The target is an integral membrane protein from Xylariales, possibly a single domain of it: MASAGLPATLHLVLVISTTCSLWFAWDQYEFLMIFRKPDLQPQSNKMLSSYFNTFFSRGAPRVVGLLLTSVISCGSILRYSPSTVLRDSAPWYLAGLLCTLGHQIYMPIILPSIRALQGDAKENNVSELTKWLRIHTWRSLTVDIAAWVCCIVATTKYFSHN

The starting binder is an antibody Fv: VH: QVQLVQSGAEVKKPGASVKVSCKGSGYDFADHYLHWVRQAPGQRLEWIGEIDTDNGNTKYNQKFKGRVTLTVDISASTAYMELSSLRSEDTAVYYCARENFDYLGAQYFDIWGQGTLVTVSS VL: DVVMTQSPLSLPVTPGEPASISCRSSQSLLDIDGTNKLNWYLQKPGQSPQLLIYGASNRASGVPDRFSGSGSGTDFTLKISRVEAEDVGVYYCMQTLELPWTFGQGTKVEIK

Modelled complex:
């Protein structure tokens, strides 16, 4: 049997899922920042726990789903593609996978602010959101962007040869 | 030790064909592309083509299209270059070279065969 | 096809002195991965080519520190800080950005 790479659509799925992850992270930042406006802060402190609980319950499955899609697609490309099919794209897929998995390194760091918001920090809800946003931004600008860039470079190199 | 060992020198007449072999040892032969490069006397190195040693897929320099055929015998860890319709201009040393790349994907030839002199004369 | 142009084509050197070889490409060799797809090879008399530098500036395993590569885009330079007798031969640059991969004319380095 001739060795063949995985279907080309799997490489596109990886690009789409990492792009959607990055866009969703940007949307989260943009719409949650509204609660930090100084003239809204009293109202934000009152409502943010309820809002964040709903936001988290709806948003977390989306983040997990996109992350699993990225990990599974990238992992499948690396595991089942011959080295001559990937050629010089292989290190970029590996880096992309490692950066995608690196998303979880931030979980212990961000979890206290999640729990504080879910349990209602009252007058401190905007402060806890600010902590959450800082960690969210750092994760997004580091491992999430790196994962996306690596997958773009990898896929570009892959299609240059195949 | 990683090495590529080529077949011996050949003397051919114009219009004939030549088949040069390149045997790899010390590494997994199917993990690396092999390339063929030639050097006419006093001239620069010239890329002939490449072969995927796992599935046999090839790409050729258009200059040689129709005259060159690259093949591989994976079980023997040996690649072959056949050049047909030989001309006096094809007199050169023919090399096989193993492709490698670094962690950023920069490609290079890390191992070269010893070279095979092909002389085409009437 | 990408045209590679080397200068000088002949470089007589005194042992212990520096040498510099230039390579110019007809188009930029900078790839999407941020690396310049330019390699340097040395072909010593009677031998096969051997890799010196890949990615414009990275020394291959076992290559002495006196060899260094620099440049980006279309202009590249190989420098030998102190030429030794074993460095004689013909130096070639090669581009790996697109097929067919192409070589420069070669620079013959010899002891004067």
């Amino acid at each position: 049997m001739a060795s063949a790479g995985l279907p080309a659509t799997l490489h596109l799925v990886l690009v789409i899922s990492t792009t959607c992850s990055l866009w969703f992270a940007w949307d989260q930042y943009e719409f949650l920042m509204i609660f930090r406006k100084p003239d809204l802060q009293p109202q934000s402190n009152k409502m943010l726990s309820s809002y964040f609980n709903t936001f988290f319950s709806r948003g977390a499955p989306r983040v997990v789903g996109l992350l699993l899609t990225s990990v599974i697609s990238c992992g499948s490309i690396l595991r089942y593609s011959p080295s001559t099919v990937l050629r010089d794209s292989a290190p970029w897929y590996l880096a992309g996978l490692l950066c995608t998995l690196g998303h979880q390194i931030y979980m212990p760091i961000i979890l206290p602010s999640i729990r504080a918001l879910q349990g209602d920090a009252k007058e401190n809800n905007v402060s806890e959101l600010t902590k959450w946003l800082r960690i969210h931004t750092w994760r997004s600008l580091t491992v999430d962007i790196a994962a996306w860039v690596c997958c773009i470079v990898a896929t570009t190199k892959y299609f240059s040869h195949n | 030790q990683v090495q590529l060992v080529q077949s011996g020198a050949e003397v051919k007449k114009p219009g004939a064909s030549v088949k040069v072999s390149c045997k790899g040892s010390g590494y997994d032969f199917a993990d690396h592309y092999l390339h063929w490069v030639r050097q006419a006397p006093g001239q620069r190195l010239e890329w002939i083509g490449e072969i995927d040693t796992d599935n046999g897929n090839t790409k050729y320099n258009q200059k040689f299209k129709g005259r060159v055929t690259l093949t591989v015998d994976i079980s023997a860890s040996t690649a072959y270059m056949e050049l047909s319709s030989l001309r006096s201009e094809d007199t050169a040393v023919y090399y096989c070279a193993r492709e490698n790349f670094d962690y950023l994907g920069a490609q290079y030839f890390d191992i070269w065969g010893q070279g095979t002199l092909v002389t085409v004369s009437s | 096809d990408v045209v590679m142009t080397q200068s000088p084509l002949s470089l007589p050197v005194t042992p212990g002195e520096p040498a510099s070889i230039s390579c110019r490409s007809s188009q930029s060799l900078l790839d999407i991965d941020g690396t310049n797809k330019l390699n340097w090879y040395l072909q010593k008399p009677g031998q096969s080519p051997q890799l010196l530098i890949y990615g414009a500036s990275n020394r291959a395993s076992g290559v002495p520190d006196r060899f260094s590569g620099s440049g980006s885009g279309t202009d590249f330079t190989l420098k030998i800080s102190r030429v030794e007798a074993e460095d004689v031969g013909v130096y070639y640059c090669m581009q790996t950005l697109e097929l067919p991969w192409t070589f420069g004319q070669g620079t013959k380095v010899e002891i004067k």

The site comprises a helical stretch around Thr84, a loop bearing Arg87 and Asp88, and a helix presenting Pro91, Trp92 and Ala95. Target residues carry no prefix, while H: and L: mark the binder's heavy and light chains, each numbered sequentially. Initially, H:Glu50 and H:Glu99 form salt bridges with Arg87, H:Asp52 hydrogen-bonds to Thr84, and L:Asp31 and L:Asp33 pair with Lys157. All structures and outcomes here are computed rather than measured. Each round is compared with the reference, the best design so far.

In round 1, introducing H:D54Y into the starting design produces a predicted gain in binding. The CDR-H2 aspartate rests against Thr84, whereas tyrosine reaches Pro82 and Val85, nonpolar partners that plausibly suit its ring. The binder also shifts, bringing H:Tyr103 against Leu78 and Ala90 and releasing H:Leu104 from Trp92. This variant becomes the reference.

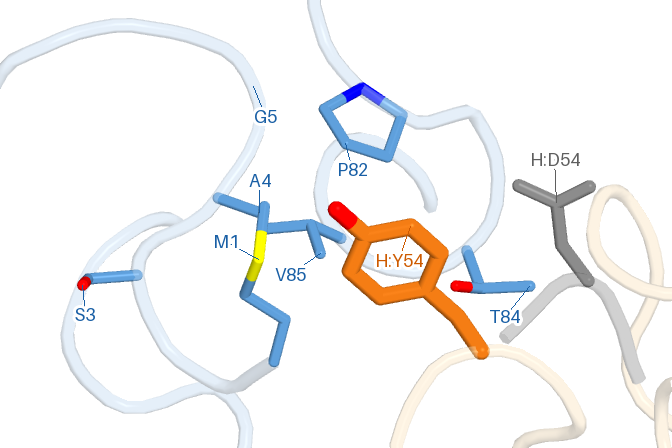
H:D54Y near Pro82, Thr84 and Val85, with the old side chain gray, the new one orange and target residues blue. In every panel, a dashed line is a polar contact in that particular model; a bond that most other predictions lack is treated as absent in the text.

If H:F101L + H:L104G is introduced, as in round 2, binding is expected to weaken greatly. In the reference's CDR-H3, H:Phe101 lies against Ser83 and Arg87, and H:Leu104 grazes Pro91 and Leu94. The variant cannot be placed reliably, so its contacts are unknown. Lost surface or a more flexible loop could be responsible.

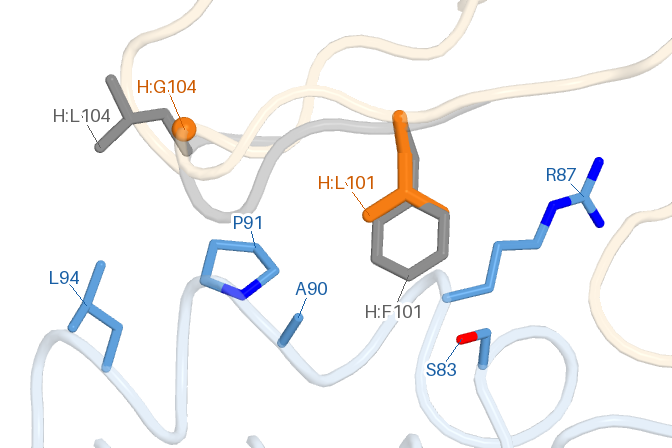
H:F101L + H:L104G on the reference pose, with Ser83, Arg87, Pro91 and Leu94.

The predicted affinity of H:E50L + H:G105A, in round 3, shows a steep decline from the reference. Leucine cannot reproduce the salt bridge from H:Glu50 to Arg87, and alanine adds a methyl group where H:Gly105 skims Pro91. No dependable binding geometry emerges. The missing charge is a plausible cause, though it is not tested alone.

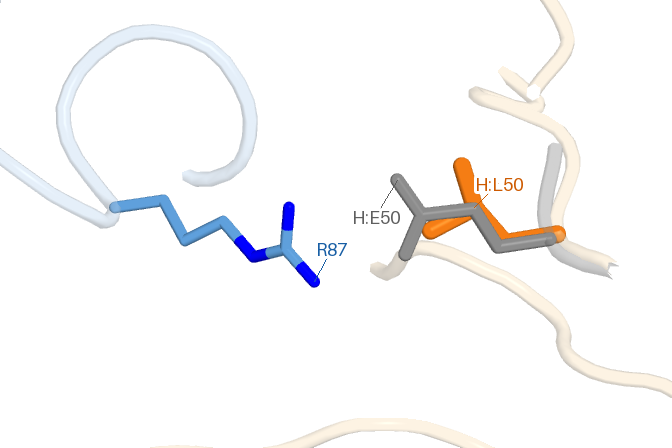
H:E50L on the reference pose, beside Arg87.

In the modelled complex of round 4, H:F101W + H:G105I binds less favorably than the reference. Tryptophan keeps Ser83 and Arg87 and adds Leu86 and Ala90, while isoleucine finds no lasting partner. The binder moves, however, parting H:Asp52 from Thr84 and H:Tyr54 from Pro82. New hydrogen bonds, including one from H:Asp52 to His161, apparently fail to compensate.

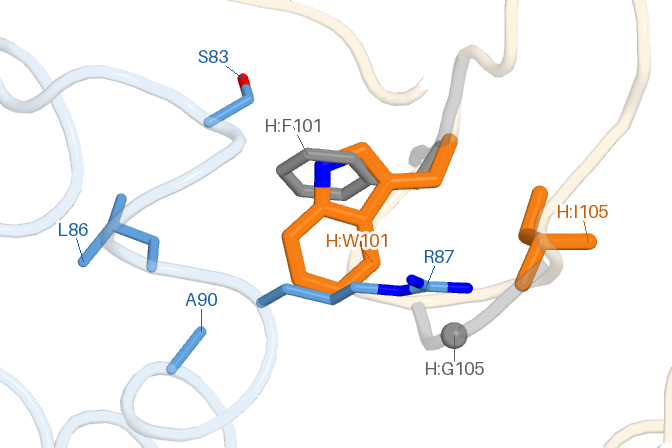
H:F101W + H:G105I with Ser83, Leu86, Arg87 and Ala90, the earlier binder overlaid on the new pose.

For H:Y54D + H:Q107T, in round 5, predicted binding is much lower. The pair removes both the ring lying on Pro82 and Val85 and the glutamine that hydrogen-bonds to Asp88, leaving the binder's placement uncertain. Since this variant differs from the starting design only by H:Thr107, the shorter side chain there probably contributes.

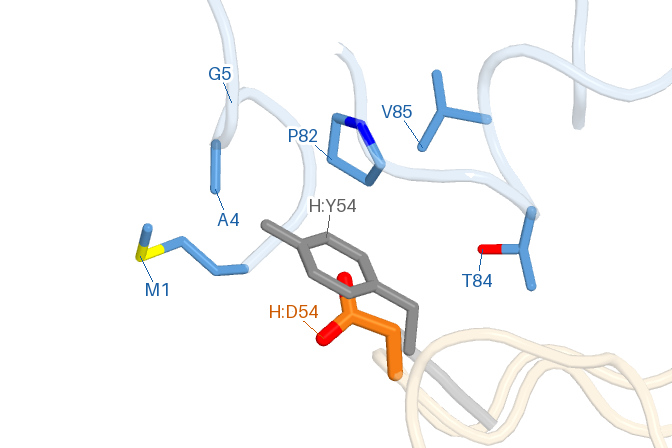
H:Y54D on the reference pose, near Pro82, Thr84 and Val85.

In round 6, H:N57K + L:D33W seems to help modelled binding. The CDR-L1 aspartate by now only brushes Pro91 and Trp92, whereas tryptophan packs against both and against Ala95. H:Asn57 grazes Asn162, and its replacement makes no persistent contact. Covering the nonpolar helix face is thus the likelier benefit, although H:Tyr54 loses Val85 and H:Tyr103 loses Leu78. Both substitutions enter the reference.

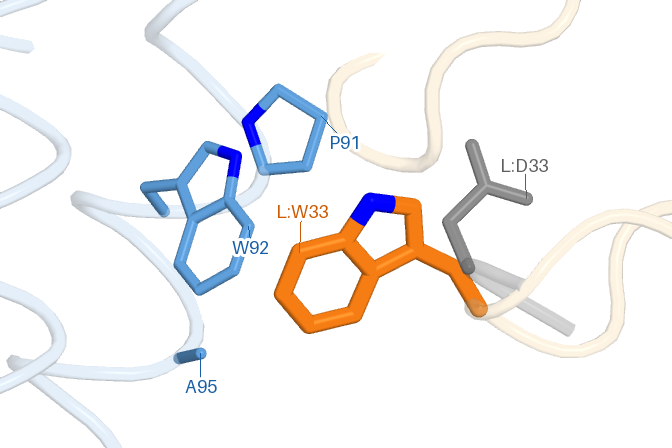
L:D33W with Pro91, Trp92 and Ala95, the earlier binder overlaid on the new pose.

Introduced into the reference in round 7, H:F101P + H:G105A produces essentially no net change in predicted binding. Phenylalanine's contacts with Ser83, Leu86 and Arg87 dwindle to a light touch of proline on Ser83, and alanine holds no partner. New packing by H:Tyr54 and H:Tyr103 may compensate. The pair is not kept, but its tolerance casts suspicion on H:L104G in round 2 and H:E50L in round 3.

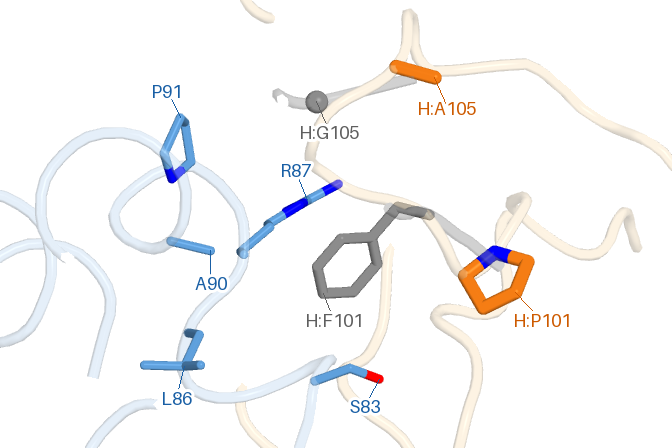
H:F101P + H:G105A near Ser83, Leu86, Arg87 and Pro91.

If the binder receives H:E99Q + H:G105V, as in round 8, binding is predicted to weaken sharply. Glutamine preserves the shape of H:Glu99 but lacks the charge that pairs with Arg87. Valine puts a branched side chain near Pro91 and restricts the backbone. With no trustworthy model of the complex, either could be the cause.

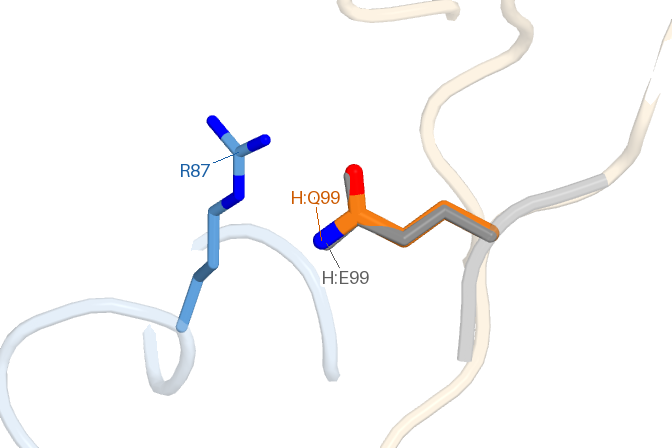
H:E99Q on the reference pose, beside Arg87.

The computed affinity of H:Q107K + L:W33P, in round 9, shows an improvement over the reference. Where glutamine scarcely reaches Arg87, lysine lies along it and forms a salt bridge with Asp88, which may outweigh the repulsion between the two positive charges. Proline retains tryptophan's contacts with Pro91, Trp92 and Ala95, suggesting that a compact nonpolar ring suffices. The heavy chain also regains Val85 and Leu78. Both substitutions are carried forward.

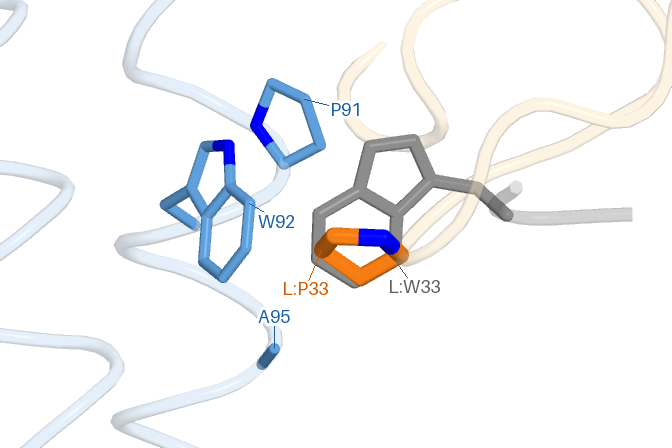
L:W33P with Pro91, Trp92 and Ala95.

As modelled in round 10, H:D52Q + H:G105V binds far less favorably than the reference. H:Asp52 hydrogen-bonds to Thr84 and His161, an arrangement that the longer, neutral glutamine may not fit. The variant has no well-defined placement, however, and since it shares H:Val105 with round 8, the valine could account for both losses.

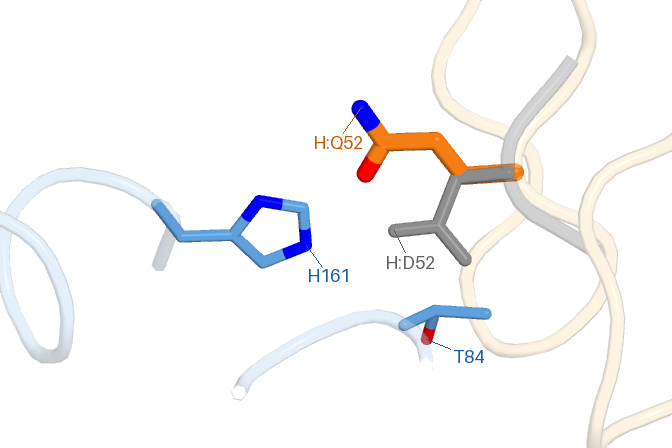
H:D52Q on the reference pose, with Thr84 and His161.

For H:Y103T, in round 11, computed binding is far lower. This CDR-H3 tyrosine packs against Leu78, Leu86 and Ala90 and hydrogen-bonds to the backbone of Leu78. Threonine meets only Leu94, and H:Asp52 loses some of its contacts too. The single substitution suggests that this spot calls for a long aromatic side chain with a polar tip.

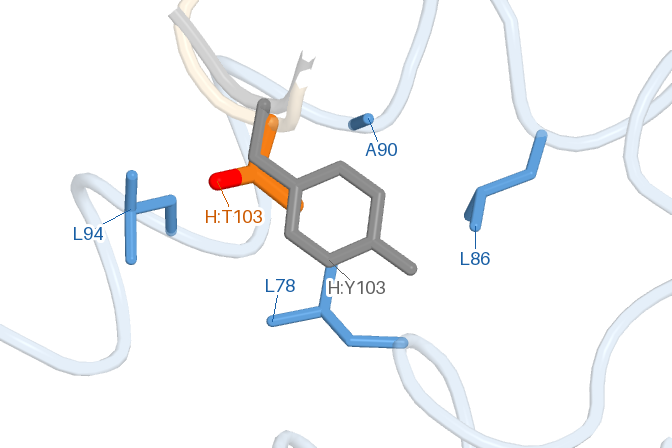
H:Y103T among Leu78, Leu86, Ala90 and Leu94.

In round 12, H:Y33F + L:P33D seems to hurt predicted binding severely. Without its hydroxyl, the CDR-H1 ring keeps Thr84 and Arg87 but loses His161. The light-chain aspartate keeps Trp92 and pairs with Lys157, but gives up Pro91 and Ala95. Hydrogen bonds from H:Asp52 to His161 and from H:Tyr103 to Leu78 also disappear. Whichever substitution dominates, the salt bridge appears insufficient compensation.

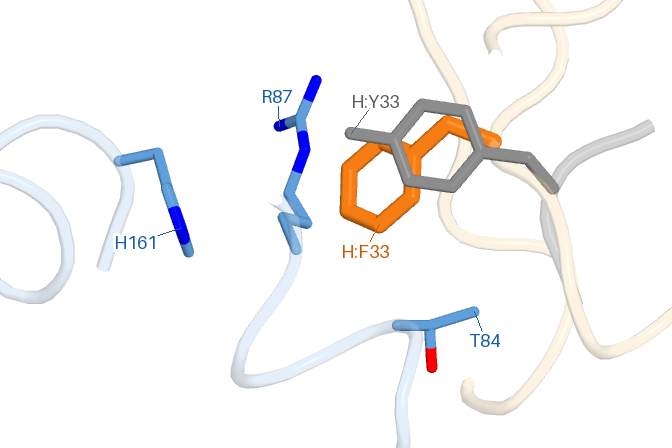
H:Y33F with Thr84, Arg87 and His161.

Introduced in round 13, H:N55Q + L:I32F produces a gain in computed binding. Glutamine rests on Val85, where asparagine only skims His161 and Asn162. Phenylalanine turns isoleucine's glancing contact with Trp92 into packing across Pro91, Trp92 and Ala95. Both cover nonpolar surface, which may outweigh lost heavy-chain contacts with His161 and Leu86. This variant becomes the reference.

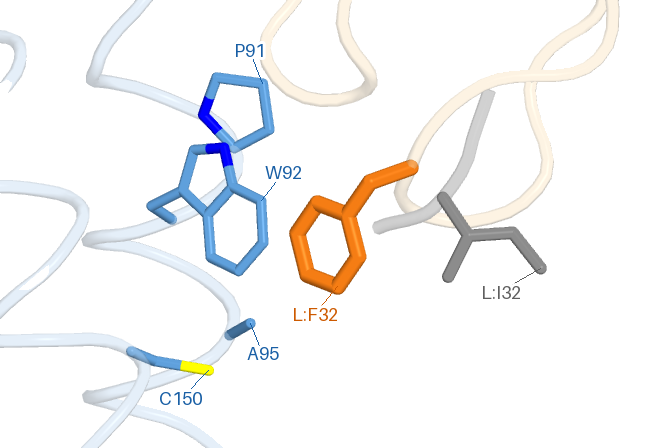
L:I32F with Pro91, Trp92, Ala95 and Cys150.

If H:Y33I + H:K107T is introduced, as in round 14, binding is expected to weaken. Isoleucine still meets Thr84 and Arg87 but cannot make tyrosine's hydrogen bond to Arg87. Threonine loses both lysine's packing against Arg87 and its salt bridge with Asp88. Either change could loosen the hold on this charged loop.

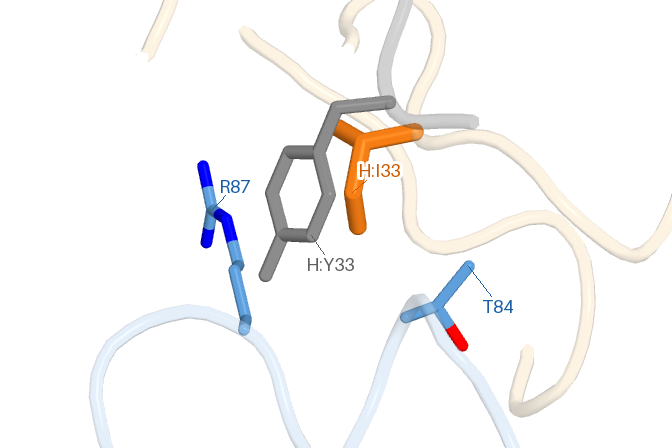
H:Y33I with Thr84 and Arg87.

The predicted affinity of H:H32N + H:K59T, in round 15, shows no clear departure from the reference. Asparagine, like histidine, only grazes Thr84, and threonine gives up lysine's contact with Asn162. Both positions appear peripheral, and the reference stands.

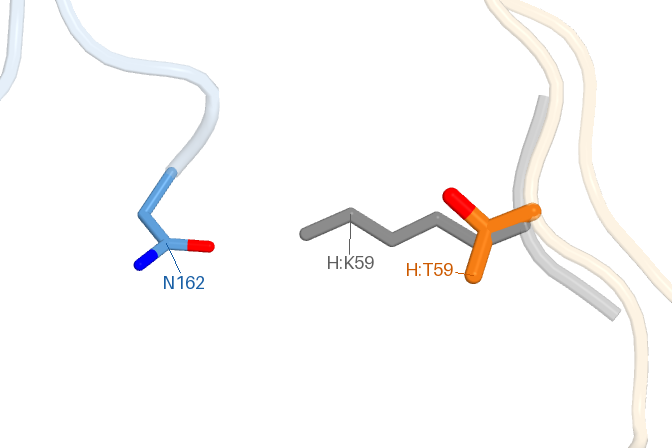
H:K59T near Asn162.

In the modelled complex of round 16, H:Y54N + H:K57N binds about as favorably as the reference, which is retained. H:Asn54 keeps Thr84 and trades Pro82 and Val85 for Ala2, while H:Asn57 leaves Asn162 and brushes His161. H:Gln55 also loses Val85. The contacts do not explain this tolerance, but an aromatic ring at heavy position 54 appears dispensable in this pairing.

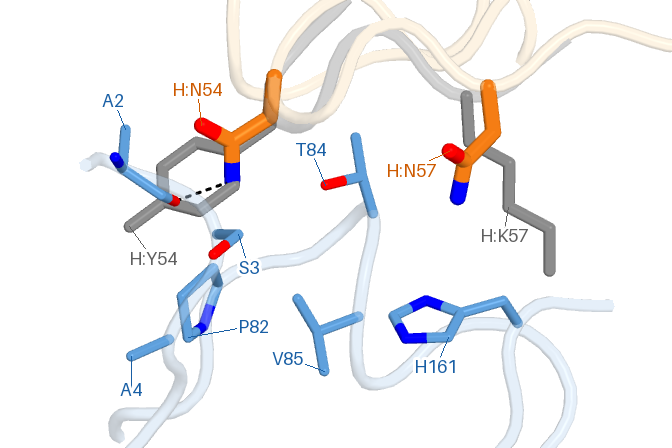
H:Y54N + H:K57N near Ala2, Pro82, Thr84, Val85 and His161.

For H:Y54D + L:F32P, in round 17, predicted binding is lower. Aspartate replaces tyrosine's packing with faint contacts to Ser3 and Thr84, while H:Asp52 loses Thr84 and H:Gln55 loses Val85. L:Pro32 hardly reaches Trp92, although L:Pro33 takes over Trp92 and Ala95. Given the tolerance of asparagine, negative charge at heavy position 54 may be unfavorable, but losing L:Phe32 could matter as much.

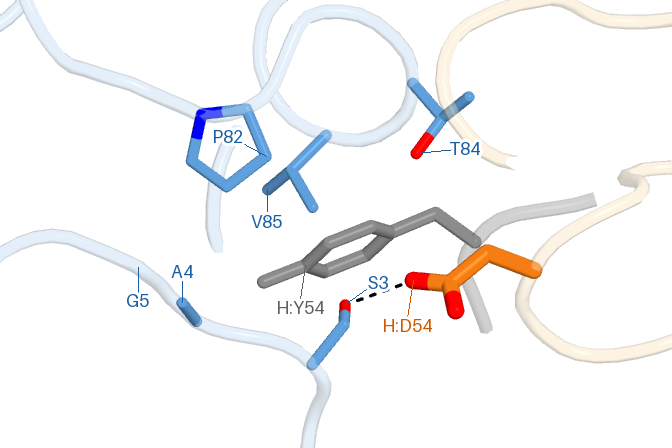
H:Y54D near Ser3, Pro82, Thr84 and Val85.

The best design is that of round 13, which carries H:D54Y + H:N55Q + H:N57K + H:Q107K + L:I32F + L:D33P. It is predicted to bind far better than the starting design, with a confidently modelled interface.

Its sequence is: VH: QVQLVQSGAEVKKPGASVKVSCKGSGYDFADHYLHWVRQAPGQRLEWIGEIDTYQGKTKYNQKFKGRVTLTVDISASTAYMELSSLRSEDTAVYYCARENFDYLGAKYFDIWGQGTLVTVSS VL: DVVMTQSPLSLPVTPGEPASISCRSSQSLLDFPGTNKLNWYLQKPGQSPQLLIYGASNRASGVPDRFSGSGSGTDFTLKISRVEAEDVGVYYCMQTLELPWTFGQGTKVEIK

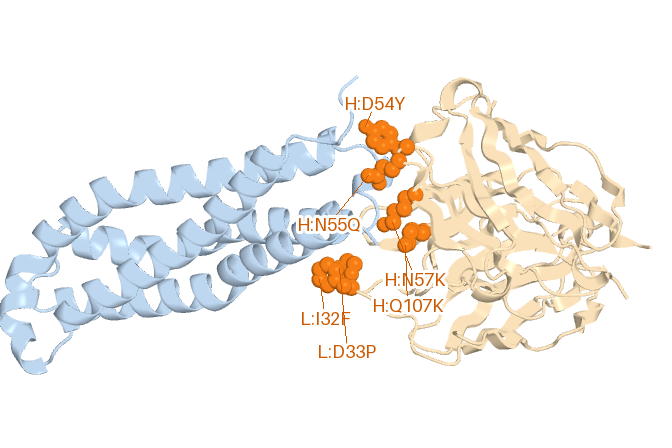
The final complex, with the target pale blue, the binder pale orange and side chains that differ from the start as orange spheres.

The predictions favor a binder that matches the target's charged loop and covers the nonpolar surfaces on either side. At the center, the acids H:Glu50 and H:Glu99 pair with Arg87, H:Tyr33 hydrogen-bonds to it, the long, basic H:Lys107 reaches Asp88, and the short H:Asp52 hydrogen-bonds to Thr84. These preferences are inferred from paired substitutions, so their individual weights remain uncertain.

On the flanks, the clearest case is for tyrosine at heavy position 103, against Leu78 and Ala90. Heavy position 54 favors a neutral side chain, with tyrosine covering Pro82 and joining H:Gln55 on Val85. Light positions 32 and 33 favor nonpolar rings over Pro91, Trp92 and Ala95, with phenylalanine followed by proline the best combination tried. Heavy positions 32, 57 and 59 appear permissive.

The predictions argue against aspartate at heavy position 54 or light position 33, neutralizing the acids around Arg87, and shortening heavy positions 103 or 107 to threonine. They also favor keeping heavy position 105 small, since every variant with valine or isoleucine there fares worse.